# Designing a minibinder for an AMMECR1 domain-containing protein

Target, an AMMECR1 domain-containing protein from Desulfovibrionaceae: MKSFRLALSTEEKRFLGQLVQWAIRRTLAGEPVADGDVPRPPDGTLHAPLGAFVTLHRDGALRGCIGSIVGHEPLYLNVCRMARAAAFEDPRFSPVGAEEVDALHVEISVMGPVTPCPDPAHVEVGRHGLLIRRGGRTGLLLPQVAVEQGWDALTFLEHTCRKAGLEGGCWRVAGTELYWFEALVFTPPR

Starting binder, 63 residues: MDFDLDELIDLLFDFREEMGDDDLVVYVDLPENEDGDNARYLVMVEYDPDTGEERAEIRRVRR

Folding the sequences together gives this model.
Amino acid sequence: MKSFRLALSTEEKRFLGQLVQWAIRRTLAGEPVADGDVPRPPDGTLHAPLGAFVTLHRDGALRGCIGSIVGHEPLYLNVCRMARAAAFEDPRFSPVGAEEVDALHVEISVMGPVTPCPDPAHVEVGRHGLLIRRGGRTGLLLPQVAVEQGWDALTFLEHTCRKAGLEGGCWRVAGTELYWFEALVFTPPR
Amino acid sequence: MDFDLDELIDLLFDFREEMGDDDLVVYVDLPENEDGDNARYLVMVEYDPDTGEERAEIRRVRR
């Protein structure tokens, strides 16, 4: 039971927020943004291979949002890459201009690894998201859904089965795969 | 985790719904050969709230 736990300190959250701003401004300035150019955080969770979304708003409206769910690289590099993607590569929006950068509001979502859940009795509402797969059917619910709905862990599992188009109690049926993950969504502190 | 692209698209529709957006755009890096090169794909899933229709688009993106 001593597996990965997704948590970011205030300082780690601040670092990521500063990194988003850095990545956007450096790109606008035409300066290199190769992995070796990215400011390196202290050892810790920012080096873990985690998925991330960067969401940009301006004047209360979505301005860009790109993410990568599967983490193949250290989180801080992924956040840097997704910041540039959200600002300049989101096909729904024009590229961010230099004059609007100070008006951007940043939200960062971090996705922990998706791993087999060893015991459904250890599912924690408000901490875990759930993913169920059987026979090509999949269903996923984020951690906050159970909190928003007022569900206990058993109810959360049941609704995840339904999300996958499966019967109640599906995780107890042979062939059903139950996975869990953690997710954090935050506005970086100043 | 060894989800194929079709399974990933289904999961992206779940993510889209959870985030409360009509669409979601994601980068996916997949190996294309034994030389270690990855191809990057831009995957967009779109939901039409008026009809309930779901559409997915996949584009290869140059690195």
């Amino acid at each position: 039971m001593k597996s990965f736990r997704l948590a970011l300190s205030t300082e780690e959250k601040r670092f990521l927020g500063q990194l988003v701003q850095w990545a956007i401004r450096r790109t606008l300035a035409g300066e290199p943004v190769a992995d070796g150019d990215v400011p390196r955080p202290p050892d810790g969770t920012l080096h873990a291979p985690l998925g991330a979304f960067v969401t940009l708003h301006r004047d209360g409206a979505l301005r860009g949002c790109i993410g990568s769910i599967v983490g193949h690289e250290p989180l801080y590099l992924n956040v840097c890459r997704m910041a540039r993607a959200a600002a300049f590569e989101d096909p729904r929006f024009s590229p961010v201009g230099a004059e609007e950068v100070d008006a951007l509001h940043v939200e960062i979502s971090v996705m922990g690894p998706v791993t087999p859940c060893p015991d459904p009795a250890h599912v924690e509402v408000g901490r875990h998201g759930l993913l169920i797969r059987r026979g090509g059917r999949t269903g996923l619910l984020l951690p906050q859904v159970a909190v928003e709905q007022g569900w206990d862990a058993l109810t959360f599992l049941e609704h995840t089965c339904r999300k996958a188009g499966l019967e109640g109690g599906c995780w107890r049926v042979a062939g059903t795969e139950l996975y869990w993950f953690e997710a954090l969504v935050f506005t970086p502190p100043r | 985790m060894d989800f194929d692209l079709d399974e990933l698209i289904d999961l992206l529709f779940d993510f889209r719904e959870e985030m409360g957006d009509d669409d979601l755009v994601v980068y996916v890096d997949l190996p294309e050969n034994e030389d270690g090169d990855n191809a990057r794909y831009l995957v967009m899933v779109e939901y039409d709230p008026d009809t309930g229709e779901e559409r997915a688009e996949i584009r290869r993106v140059r690195r």

The target site combines strand residues such as F53, I66, L131 and L140, loop residues such as I69, P91, R92 and L142, and helical residues such as M82, E89 and K163. The binder meets it with its N-terminal loop, first helix and first two strands.

All structures here are models, and every statement about binding is a prediction drawn from them, not a measurement. Each step mutates the current lead, the best design so far, and is compared with it.

## Step 1: M1->I

Binder M1, in the N-terminal loop, rests on target V114. What does a branched isoleucine do here?

Result: Computed binding holds steady, and the lead stays. I1 keeps V114 and reaches target R133 and Y179, but binder F3 loses R133 and binder D14 stops packing on target L140. The changes may cancel.

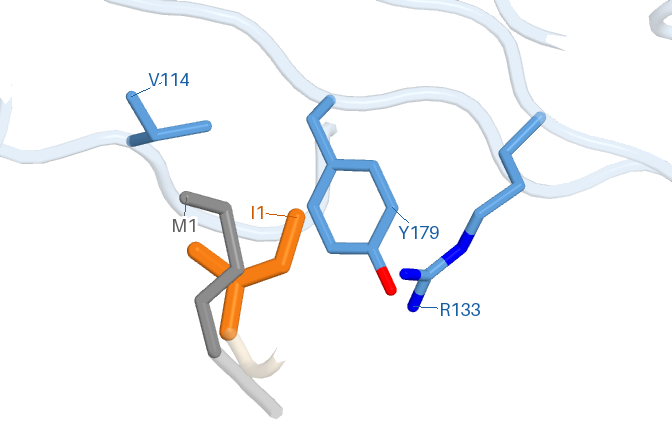
M1->I near target V114, R133 and Y179, with the old side chain gray, the new one orange and target residues blue. Each close-up shows one of several predicted models, with close polar atoms joined by dashes; some don't hold up in repeat predictions, and the text doesn't count them.

## Step 2: F3->M

Binder F3, in the same loop, packs against target L131, R133 and Y179. How does a flexible methionine compare?

Result: Predicted binding is about the same, so F3 remains. M3 only grazes R133, and binder D23 loses its salt bridge to target R92. The ring's contacts appear dispensable.

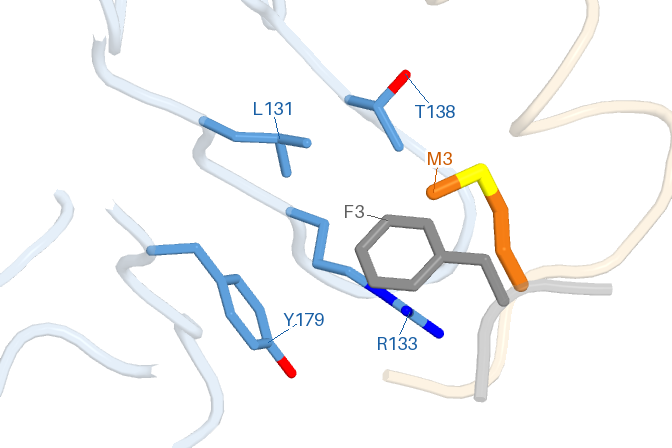
F3->M with target L131, R133, T138 and Y179.

## Step 3: V26->N and R40->Y

On the binder's strands, V26 lies against target F53, and R40 sits near the like-charged target R81. What follows from changing both?

Result: The modelled interface deteriorates, and the pair is dropped. The variant has no reliable pose. Polar asparagine may suit F53 poorly, but the effects of the two mutations cannot be separated.

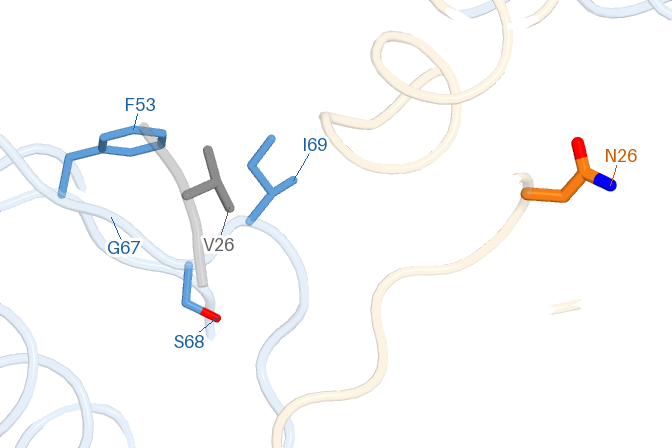
V26->N overlaid on the lead's pose, with target F53, G67, S68 and I69.

## Step 4: F3->M and L42->A

Binder F3 touches target L131, R133 and Y179, while L42, on the second strand, covers target P91. How do methionine and alanine fare together?

Result: The predicted loss is large, no dependable pose emerges, and the lead is unchanged. Since F3->M alone was neutral, suspicion falls on L42->A, which may uncover P91 or loosen the binder's own fold.

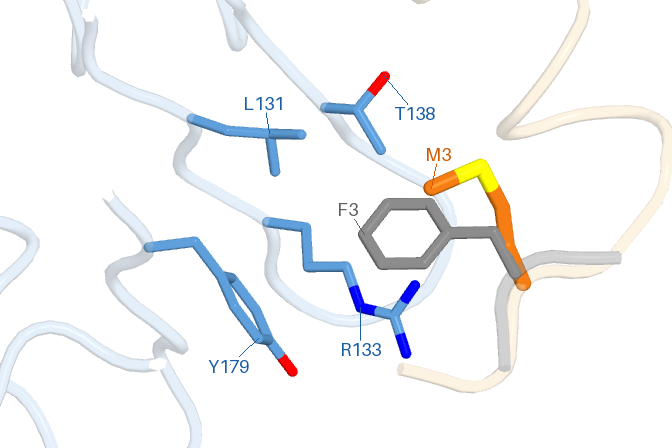
F3->M with target L131, R133, T138 and Y179.

## Step 5: L12->Q and E18->L

In the binder's helix, L12 touches target I69. Binder E18 packs on target L141 and L142 and forms a salt bridge with target K163. What if the first turns polar and the second nonpolar?

Result: Computed binding goes down, and neither mutation is kept. The pose is uncertain. Losing the salt bridge or placing an amide beside I69 could each be responsible.

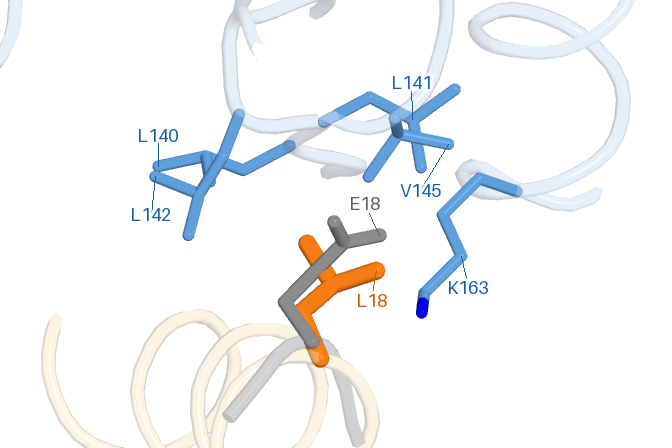
E18->L with target L140, L141, L142, V145 and K163.

## Step 6: L12->E

Binder L12, the helix's contact with target I69, now changes alone. What does glutamate do?

Result: This mutation is predicted to diminish binding and is set aside. No trustworthy pose is available, but a carboxylate beside nonpolar I69 would plausibly give up water without gaining a partner.

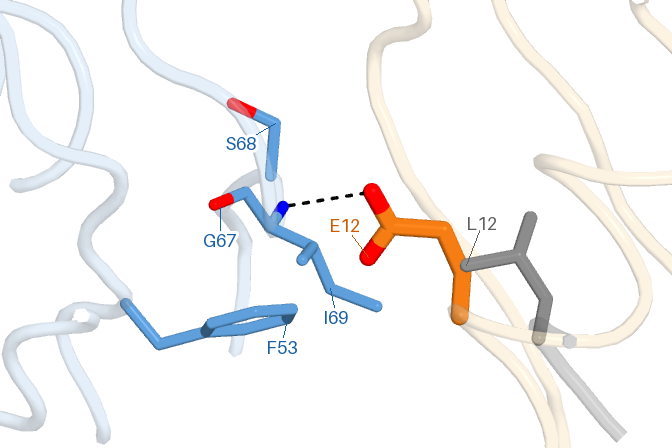
L12->E with target F53, G67, S68 and I69.

## Step 7: R63->E

The binder's C-terminal R63 has no consistent target contact. Does reversing its charge matter?

Result: Computed binding barely moves, and the lead stands. E63 finds no stable partner either, which probably explains the indifference. Elsewhere, binder D14 stops packing on target L140.

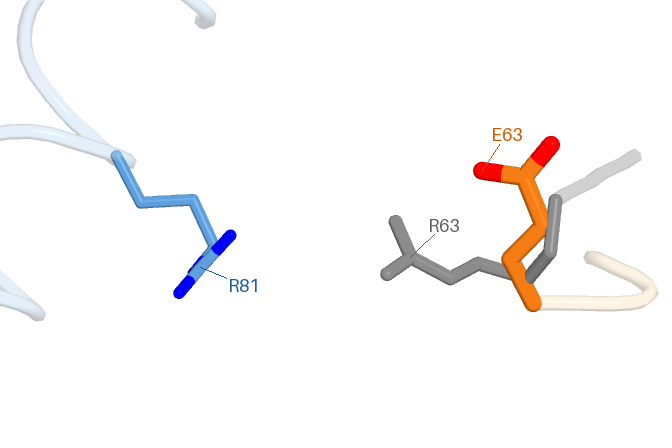
R63->E with target R81.

## Step 8: L11->Q and L24->E

Binder L11, in the helix, sits against target L131, T138 and L140. Binder L24, on the first strand, meets target F53. How do polar replacements fare?

Result: The modelled interface deteriorates sharply, and both are discarded. The binder cannot be placed with confidence. Each mutation puts a polar group against a largely nonpolar surface, so either or both may be costly.

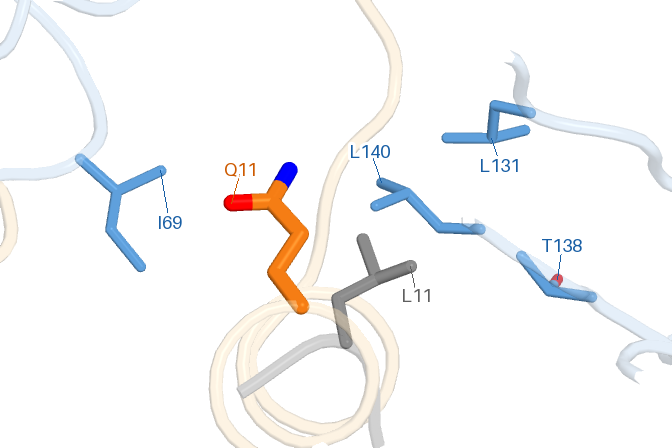
L11->Q with target I69, L131, T138 and L140.

## Step 9: D23->S

Binder D23, on the first strand, packs against target R92 and forms a salt bridge with it. What happens with a small, neutral serine?

Result: Computed binding goes up, and this variant becomes the current lead. S23 hydrogen-bonds to R92. The contacts alone do not explain the gain, though a hydroxyl may be cheaper to strip of water than a carboxylate.

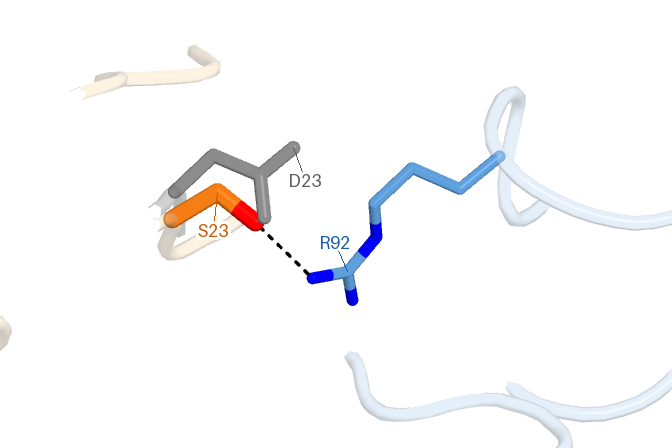
D23->S with target R92.

## Step 10: M1->F

In the current lead, binder M1 touches target V114 and Y179. Does an aromatic ring make a difference?

Result: There is no clear predicted change, so M1 stays. F1 contacts only V114, while binder M44 picks up target P91. This terminus seems to accept various hydrophobic shapes.

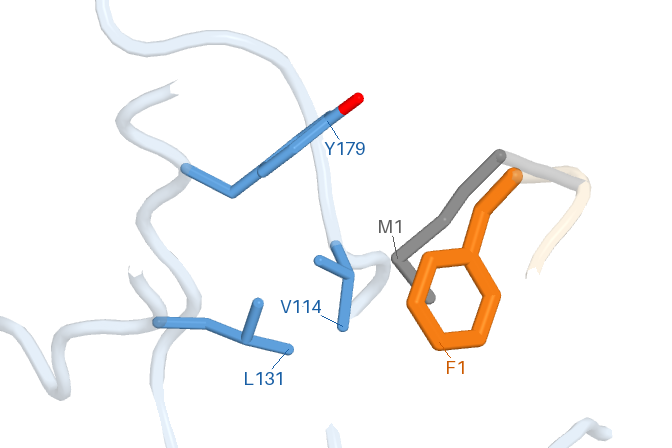
M1->F with target V114, L131 and Y179.

## Step 11: E18->D

Binder E18 lies against target L141 and L142 and pairs with target K163. What comes of shortening it by one carbon?

Result: The predicted gain is large, and D18 joins S23 in the current lead. Aspartate keeps those contacts, adds target V145 and hydrogen-bonds to the backbone of L142. The shorter side chain probably positions its carboxylate to serve both that backbone and K163.

Other contacts shift too. Binder F15 trades target L140 for F53, binder F3 leaves target Y179, and binder V25 loses a backbone hydrogen bond to target G67.

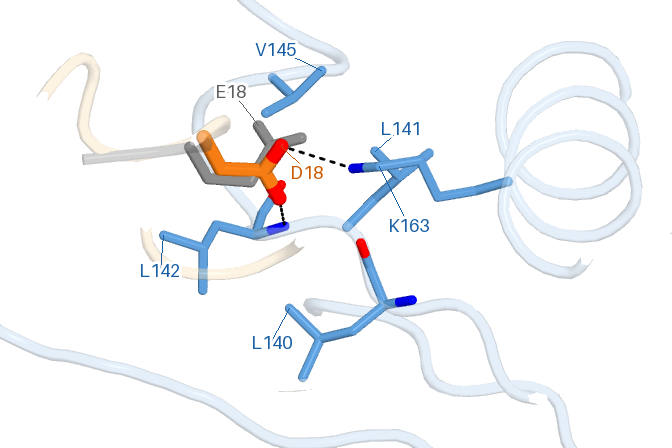
E18->D with target L140, L141, L142, V145 and K163.

## Step 12: Y27->I

Binder Y27, on the first strand, packs against target I66, M82 and A85. It hydrogen-bonds to target E89 and pairs backbone to backbone with target G67. How does isoleucine compare?

Result: Computed binding goes down steeply, so Y27 is retained. The variant yields no convincing pose. Isoleucine can still offer backbone hydrogen bonds, so the missing ring and hydroxyl are the likelier cause.

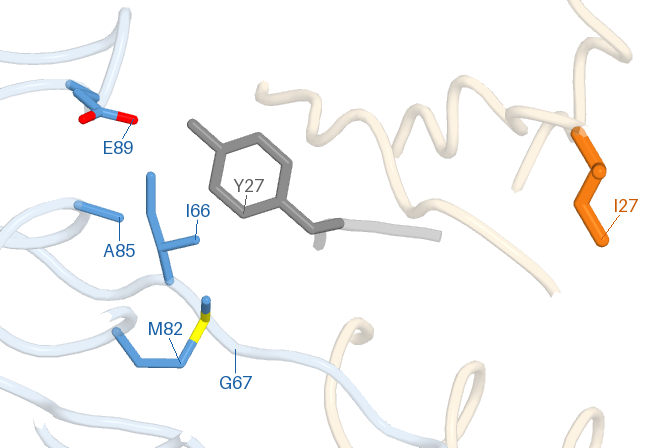
Y27->I overlaid on the lead's pose, with target I66, G67, M82, A85 and E89.

## Step 13: L11->A and L12->I

Binder L11 packs on target L131, T138 and L140, while L12 now only brushes target I69. What happens when one shrinks and the other changes shape?

Result: The modelled interface is about as good as before, and the lead keeps both leucines. A11 skims T138 and L140, and I12 skims I69. New contacts may compensate: binder F3 meets target Y179, binder E7 meets target G136, and binder F15 regains L140.

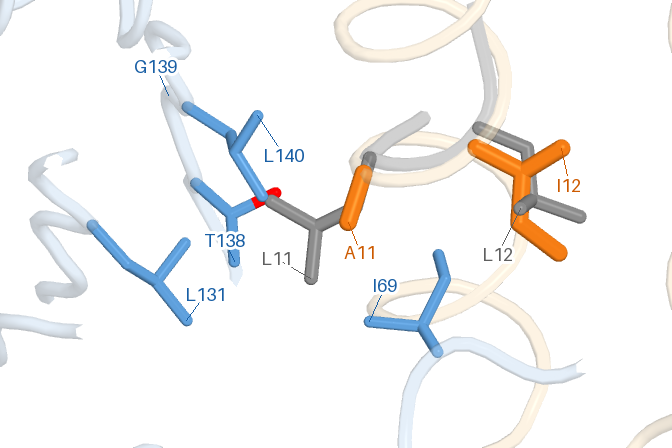
L11->A and L12->I with target I69, L131, T138, G139 and L140.

## Step 14: L12->A and F15->V

Binder L12 lightly touches target I69, and F15, a helical turn away, packs on target F53, I69, M111 and L142. What do two smaller nonpolar residues do?

Result: The pair is predicted to boost binding, and both enter the current lead. A12 still grazes I69, and V15 keeps I69 and L142. Binder F3 gains target V70 and binder V25 gains target P91, while binder L11 loses target T138. Less bulk may let the helix settle more comfortably, but neither mutation can be credited alone.

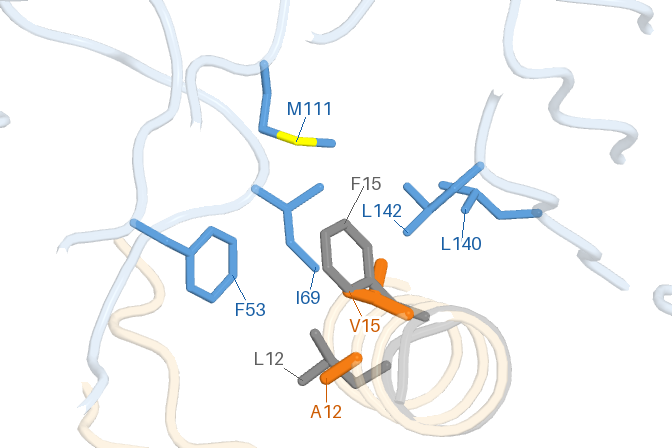
F15->V and L12->A with target F53, I69, M111, L140 and L142.

## Step 15: M19->R

Binder M19, in the helix, makes glancing contact with target L142. What does a long, positive side chain do?

Result: Computed binding stays level, and the mutation is not adopted. R19 brushes target F53, T55, C65, S109 and L142, apparently too lightly to matter.

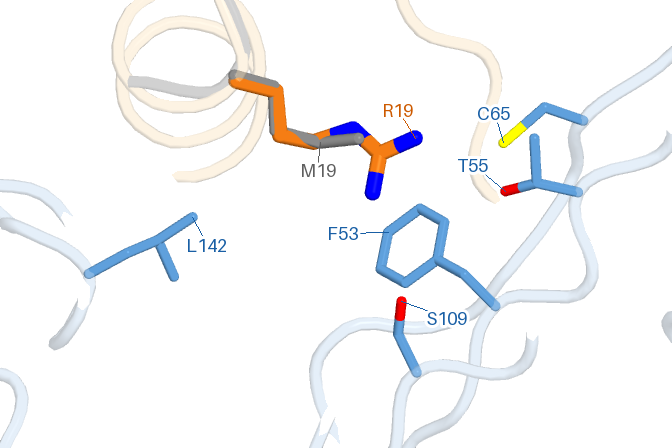
M19->R with target F53, T55, C65, S109 and L142.

## Step 16: D10->N

Binder D10, in the helix, just reaches target T138. Does replacing its acid with an amide matter?

Result: Predicted binding is essentially unchanged, so D10 stays. N10 hydrogen-bonds to both the side chain and the backbone of T138, but these bonds may merely replace bonds to water.

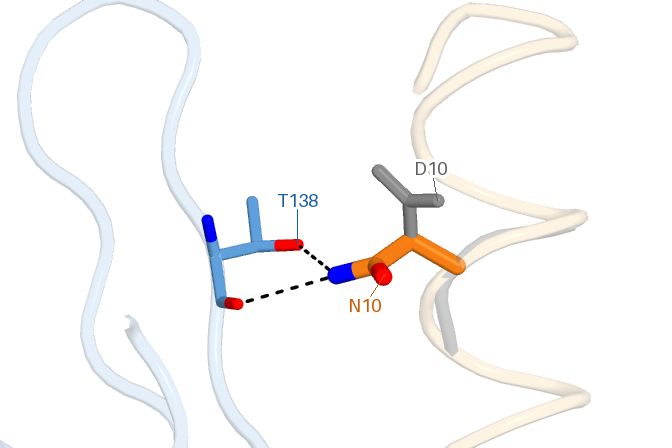
D10->N with target T138.

## The final design

The best design overall is the lead from step 14, carrying L12->A, F15->V, E18->D and D23->S. Its computed binding is far above that of the start, and its interface is modelled with confidence.

Final binder: MDFDLDELIDLAFDVREDMGDDSLVVYVDLPENEDGDNARYLVMVEYDPDTGEERAEIRRVRR

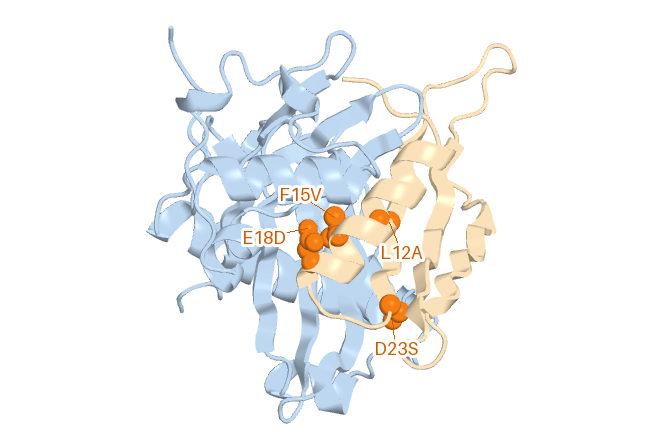
The final complex, with the target pale blue, the binder pale orange and side chains that differ from the start as orange spheres.

## What this target wants from a binder

The predictions favor two anchors: a short acid at binder position 18, engaging target K163 and the L142 backbone, and tyrosine at binder position 27, lying across target I66, M82 and A85 and bonding to E89. At binder position 23, they prefer serine to aspartate beside target R92.

Around these, the models favor nonpolar side chains. Alanine and valine at binder positions 12 and 15 work as a pair near target I69. Evidence from double mutations also supports keeping binder L11 nonpolar near target L131 and L140, binder L24 and V26 against target F53, and binder L42 over target P91.

The changes to avoid are an acid at binder position 12, isoleucine in place of Y27 and, less certainly, polar groups at those other nonpolar contacts or alanine at position 42. The single mutations tried at binder positions 1, 3, 10, 19 and 63 make little predicted difference, even when they add contacts.